The target is a bacterial dinitrogenase iron-molybdenum cofactor biosynthesis protein, possibly a single domain of it.

Target sequence: MQKLKVAFATDNGKTFMGRHFGDADYYHIYEIDENNSELINIIKNTTEEEDIHADPKKAGSIAKLLKQENVQIVVSKIFGPNIKRIKKKFVCILMKQNSIENGIDVIKTNFLTIAEEWEIGENRKHLSL

The site spans strand residues Y26, H28, Y30 and E38 to K44, loop residues N12 to K14 and T46, and helical L65, Q68 and E69. The binder is a nanobody, numbered sequentially along its chain.

Starting binder, the first lead: QVQLQESGGGLVQAGGSLRLSCAASGSVSRIYLMGWYRQAPGKQRELVAHSNYGGTTQYADSVKGRFTISRDNAKNTVYLQMNSLKPEDTAVYYCNAVGADSGGEIQEYWGQGTQVTVSS

Predicted starting complex, target first:
Amino acid sequence: MQKLKVAFATDNGKTFMGRHFGDADYYHIYEIDENNSELINIIKNTTEEEDIHADPKKAGSIAKLLKQENVQIVVSKIFGPNIKRIKKKFVCILMKQNSIENGIDVIKTNFLTIAEEWEIGENRKHLSL
Amino acid sequence: QVQLQESGGGLVQAGGSLRLSCAASGSVSRIYLMGWYRQAPGKQRELVAHSNYGGTTQYADSVKGRFTISRDNAKNTVYLQMNSLKPEDTAVYYCNAVGADSGGEIQEYWGQGTQVTVSS
Repeated sequence: MQKLKVAFATDNGKTFMGRHFGDADYYHIYEIDENNSELINIIKNTTEEEDIHADPKKAGSIAKLLKQENVQIVVSKIFGPNIKRIKKKFVCILMKQNSIENGIDVIKTNFLTIAEEWEIGENRKHLSL
Repeated sequence: QVQLQESGGGLVQAGGSLRLSCAASGSVSRIYLMGWYRQAPGKQRELVAHSNYGGTTQYADSVKGRFTISRDNAKNTVYLQMNSLKPEDTAVYYCNAVGADSGGEIQEYWGQGTQVTVSS
């Protein structure tokens, strides 16, 4: 049975926020299959507090941290212009749902479609759900 | 209810080392982030280091190479090894932990702090 690692951009763990994917306070990482979901990890976004100095050691790049966590799927209401780069590394889901709980349900329902998009690799498109 | 208990602070000469530890107790679901912040008199509290459940770490630039964070998920305990200490590291060090309830809502916890004083 295959599971997907999905990161949700959120400020509170309950709802999506109205800012770009990279601006969320937290990224909640779930393992999801057609029937189950489990919150397995959290990443806190610290780049906003330290980006003023343009630090070249920004190992805190969100995309890099999510790759280190083996995230495959990233979910936000808004991605901004960076989606063109982000979709090469992840399946990007533009989420129409307001709550993380409803977002998880929609991902379960569309599980096979999302898994197929992941397998495409760098030529993948984003999804809107 | 989660309580965080720090230990290991104290007075040390510049160039010395200290090891802080912080144990979480109480009614605890999984603690997803554990780490350390510090606050010197008259300054804002700042991140020192944190580690998530999977072992991903982040450090403030001012401590990279000198401080090492580690955690023991089975004991809900986080450690901070502080080497090559400088007078500017003098601060109250606070343990911080982030969990989530069954609905995914963020739950954040703070310790009471432990004093670290580095003399020249």

All structures and outcomes here are a model's predictions, plausible but untested by experiment.

## Candidate 1

In CDR1, binder L33 packs against target Y26, I42 and K44. What does L33→I do?

Result: It scores above the starting design and becomes the current lead. I33 trades target Y26 for I43, keeping I42 and K44. Its earlier branching may fit this strand better.

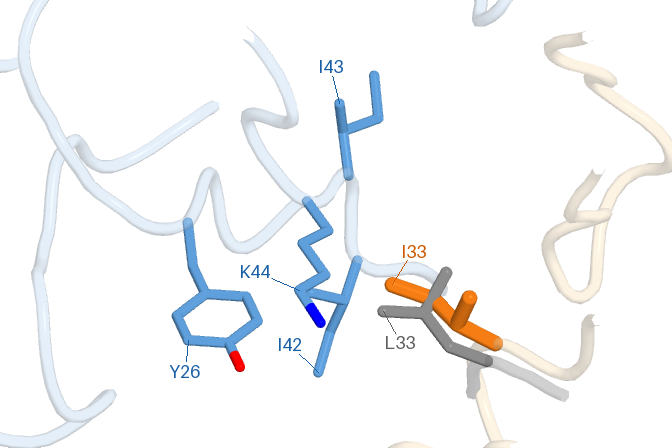
L33→I with target Y26, I42, I43 and K44; close-ups show old side chains gray, new ones orange and target residues blue. In every panel, a dashed line is a polar contact in that particular model; the text goes by what most predictions agree on, which may be fewer bonds.

## Candidate 2

Binder G104, in CDR3, grazes target N12, G13, K14 and H28. How does G104→P fare?

Result: It scores below the current lead. P104 makes no lasting contact, and hydrogen bonds from binder Y32 and I106 to the target backbone disappear. Proline probably restricts the loop's shape.

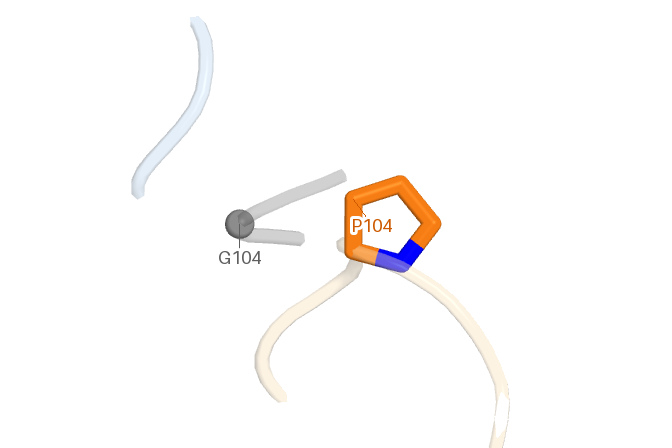
G104→P, with the old binder laid onto the new pose.

## Candidate 3

Binder T56, in CDR2, hydrogen-bonds to target E69, while G104 brushes the N12 loop. What follows from T56→S with G104→K?

Result: The pair scores below the current lead. S56 keeps the bond, and K104 only skims the target. Binder E108 gains a bond to target Y26, but binder R30 loses target E38 and I40, and binder N52 its bond to N41. Those losses may matter, though neither mutation can be singled out.

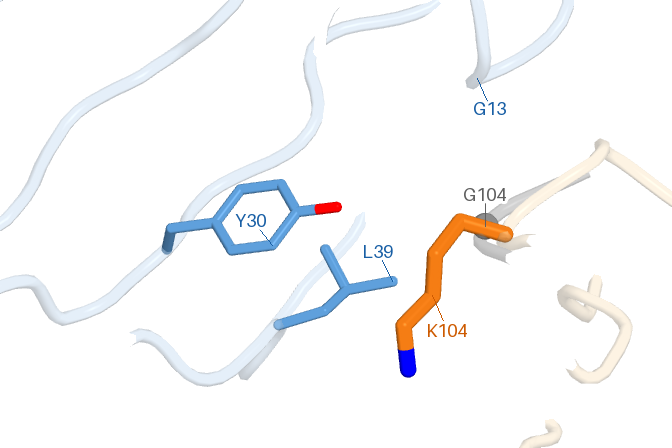
G104→K with target G13, Y30 and L39.

## Candidate 4

Binder Y53, in CDR2, bonds through its backbone to target N41, and V98, in CDR3, lightly touches target Y26. How do Y53→I and V98→I compare?

Result: Scoring above the current lead, they are both carried forward. I53 packs against N41 and I98 against Y26, although the backbone bond at 53 and binder R30's bond to target I40 vanish. Closer packing at either position may explain the gain.

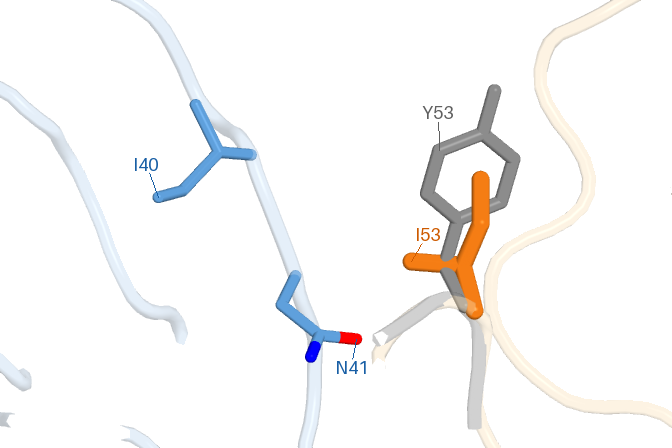
Y53→I with target I40 and N41.

## Candidate 5

Binder G54, in CDR2, just reaches target N41 and E69. What is the effect of G54→S?

Result: It scores about level with the current lead and is not kept. S54 hydrogen-bonds to both residues, and binder I53 gains a backbone bond to N41. These bonds may merely replace ones to water.

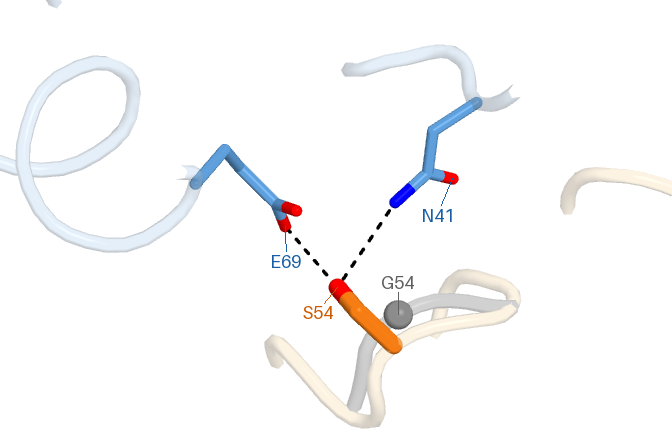
G54→S with target N41 and E69.

## Candidate 6

Binder Y32, in CDR1, lies along target L39 to I42 and hydrogen-bonds to the L39 backbone. What happens with Y32→W?

Result: The candidate scores below the current lead. W32 keeps the packing but not the bond, and binder R30 loses its salt bridge to target E38. Tryptophan apparently cannot replace tyrosine's hydroxyl.

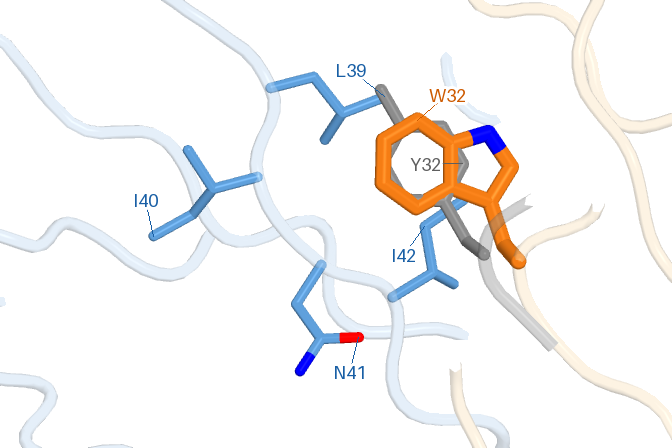
Y32→W with target L39, I40, N41 and I42.

## Candidate 7

Binder N52, in CDR2, hydrogen-bonds to target N41, E69 and the I42 backbone. Where does N52→L land?

Result: It scores far below the current lead. L52 only packs against E69, its nonpolar side chain presumably leaving these polar partners unsatisfied. CDR3 shifts too: binder I106 leaves target N12 for L39 and I42, and binder E105 swaps packing on target K14 for a salt bridge.

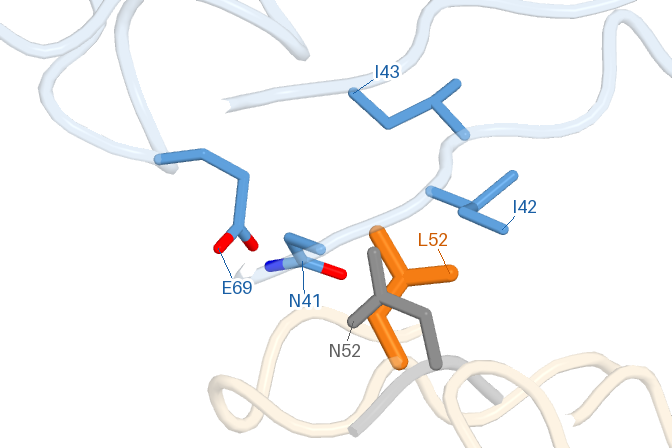
N52→L with target N41, I42, I43 and E69.

## Candidate 8

Binder G54 sits in faint contact with target N41 and E69. What about G54→A?

Result: The score is about the same, so glycine stays. A54 touches both just as lightly, and binder I53 gains a backbone bond to N41. Small residues seem interchangeable here.

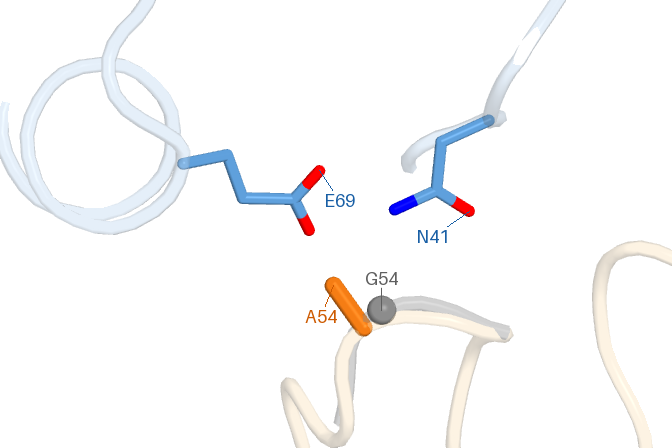
G54→A with target N41 and E69.

## Candidate 9

In CDR1, binder R30 forms a salt bridge with target E38 and bonds to the L39 backbone. In CDR3, I106 bonds backbone to backbone with target N12 and packs against N12, Y26 and H28. What do R30→F and I106→V bring?

Result: Together they score far below the current lead. F30 only grazes target I40, V106 only grazes H28, L39 and I42, and binder E105 comes off K14. Losing the charge, shortening the hydrophobic side chain, or both could be responsible.

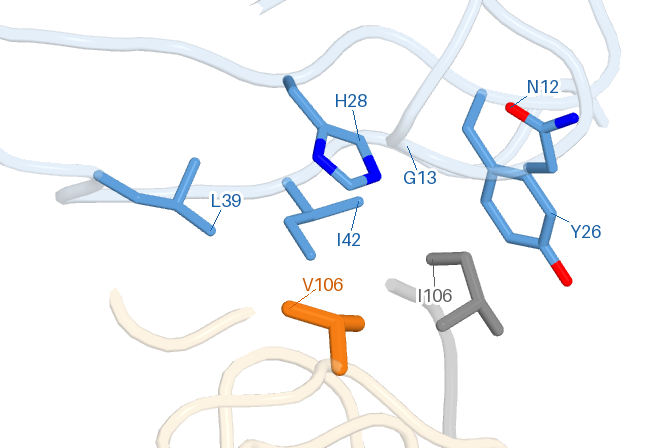
I106→V with target N12, G13, Y26, H28, L39 and I42.

## Candidate 10

Binder G55, in CDR2, has no consistent target contact. How does G55→L do?

Result: This mutation scores above the current lead and is kept. The L55 backbone bonds to target Q68 and E69. Binder T56 adds packing on L65 and a backbone bond to E69, while binder N52 stops packing on N41. Leucine may help by settling the loop against the helix.

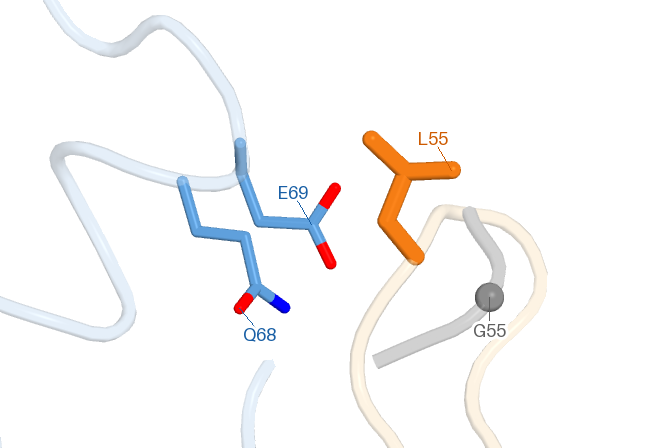
G55→L with target Q68 and E69.

## Candidate 11

Binder T56 now packs against target L65 and bonds to E69 through side chain and backbone. G99, in CDR3, makes no regular contact. What comes of T56→P with G99→R?

Result: The combination scores below the current lead. P56 packs against target Q68, and R99 stays clear of the target. Binder I53 and L55 gain contacts, but binder R30 loses target E38 and L39, and binder N52 its bond to N41. Proline, with neither hydroxyl nor backbone NH to offer E69, is a plausible cause.

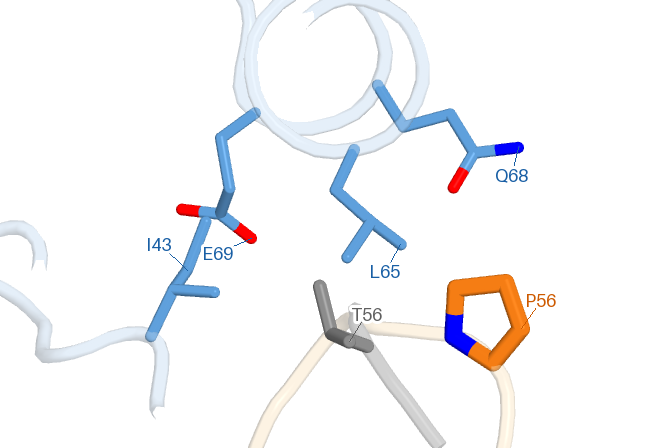
T56→P with target I43, L65, Q68 and E69.

## Candidate 12

Neither binder S29, in CDR1, nor G99 holds a steady target contact. How do S29→G and G99→R perform?

Result: They score above the current lead, and both are kept. Neither new residue engages the target, but the binder's G104 backbone now bonds to target H28. The effect looks indirect, and the contacts do not reveal which mutation helps.

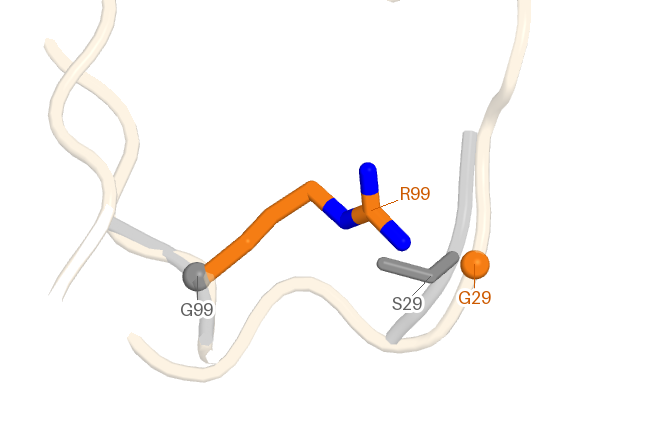
S29→G and G99→R, with no target residue near enough to draw.

## Candidate 13

Binder I33 rests on target I42 and K44, and I106 on target N12, Y26 and H28. What happens with I33→F and I106→F?

Result: The score falls far below the current lead's. The binder cannot be placed reliably, so new contacts are unknown. Either ring may be too bulky.

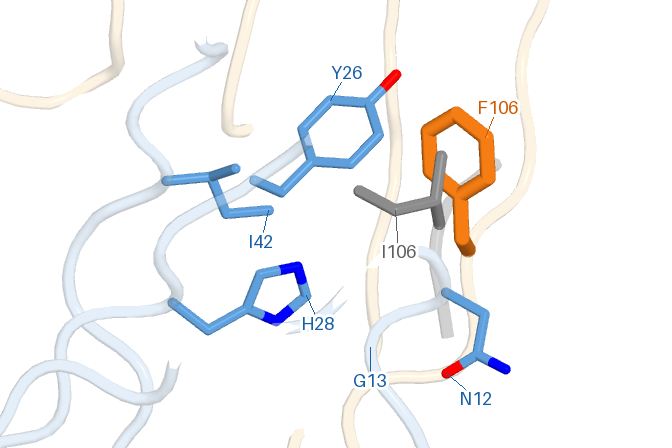
I106→F with target N12, G13, Y26, H28 and I42.

## Candidate 14

Binder T56 engages target L65 and E69, while I106 sits against target N12, Y26 and H28. How do T56→N and I106→W fare?

Result: This pair scores far below the current lead, with no trustworthy pose. Crowding at 106 would fit the previous candidate too, but N56 may contribute.

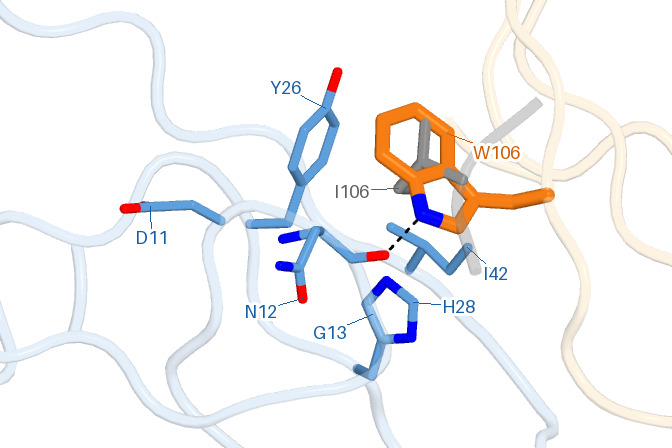
I106→W with target D11, N12, G13, Y26, H28 and I42.

## Candidate 15

Binder Y32 packs along target L39 to I42 and bonds to the L39 backbone. What does Y32→F change?

Result: It scores below the current lead. F32 keeps the packing and loses the bond, as tryptophan did, again pointing to the hydroxyl. Binder R30, N52 and Q58 gain strand contacts, but L55 and T56 lose their backbone bonds to target E69, and T56 leaves L65.

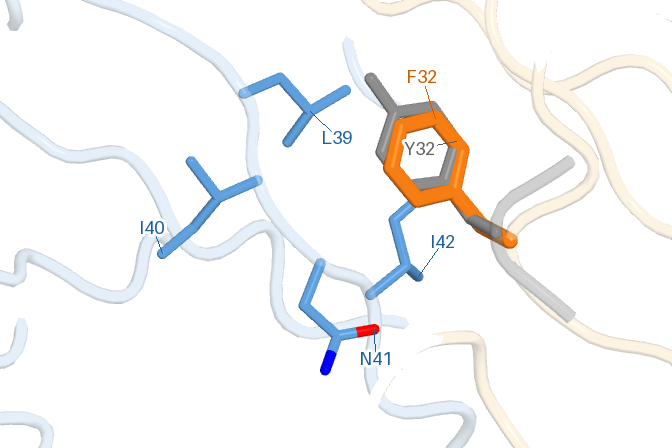
Y32→F with target L39, I40, N41 and I42.

## What the target wants

Candidate 12 is the best design overall. It carries S29→G, L33→I, Y53→I, G55→L, V98→I and G99→R, and scores far above the start, with a confidently predicted interface.

Final binder: QVQLQESGGGLVQAGGSLRLSCAASGSVGRIYIMGWYRQAPGKQRELVAHSNIGLTTQYADSVKGRFTISRDNAKNTVYLQMNSLKPEDTAVYYCNAIRADSGGEIQEYWGQGTQVTVSS

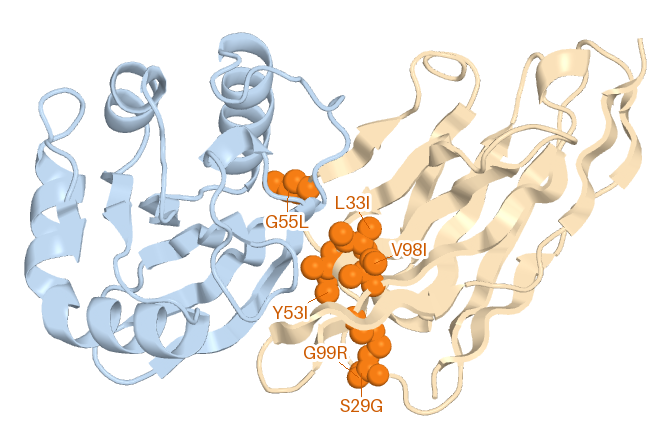
The final complex, with the target pale blue, the binder pale orange and changed side chains as orange spheres.

Along the target's E38 to K44 strand, the predictions favor binder tyrosine at 32 to bond with the L39 backbone, isoleucine at 33 for packing, and asparagine at 52 to link N41, I42 and E69. At the target helix, they favor leucine at 55 and a hydroxyl-bearing threonine at 56. Binder R30 pairing with target E38, I53 packing on N41, and I106 resting on N12, Y26 and H28 also appear favorable, though these positions, like 56, change only alongside others. Binder Y37, H50 and E108 meet target K44, and L47 and Q58 meet T46, but none is varied.

Position 54 tolerates glycine, alanine or serine. The predictions argue against leucine at 52, phenylalanine or tryptophan at 32, and proline at 104. Less certainly, they disfavor proline at 56, losing the charge at 30, and either shrinking or enlarging the side chain at 106.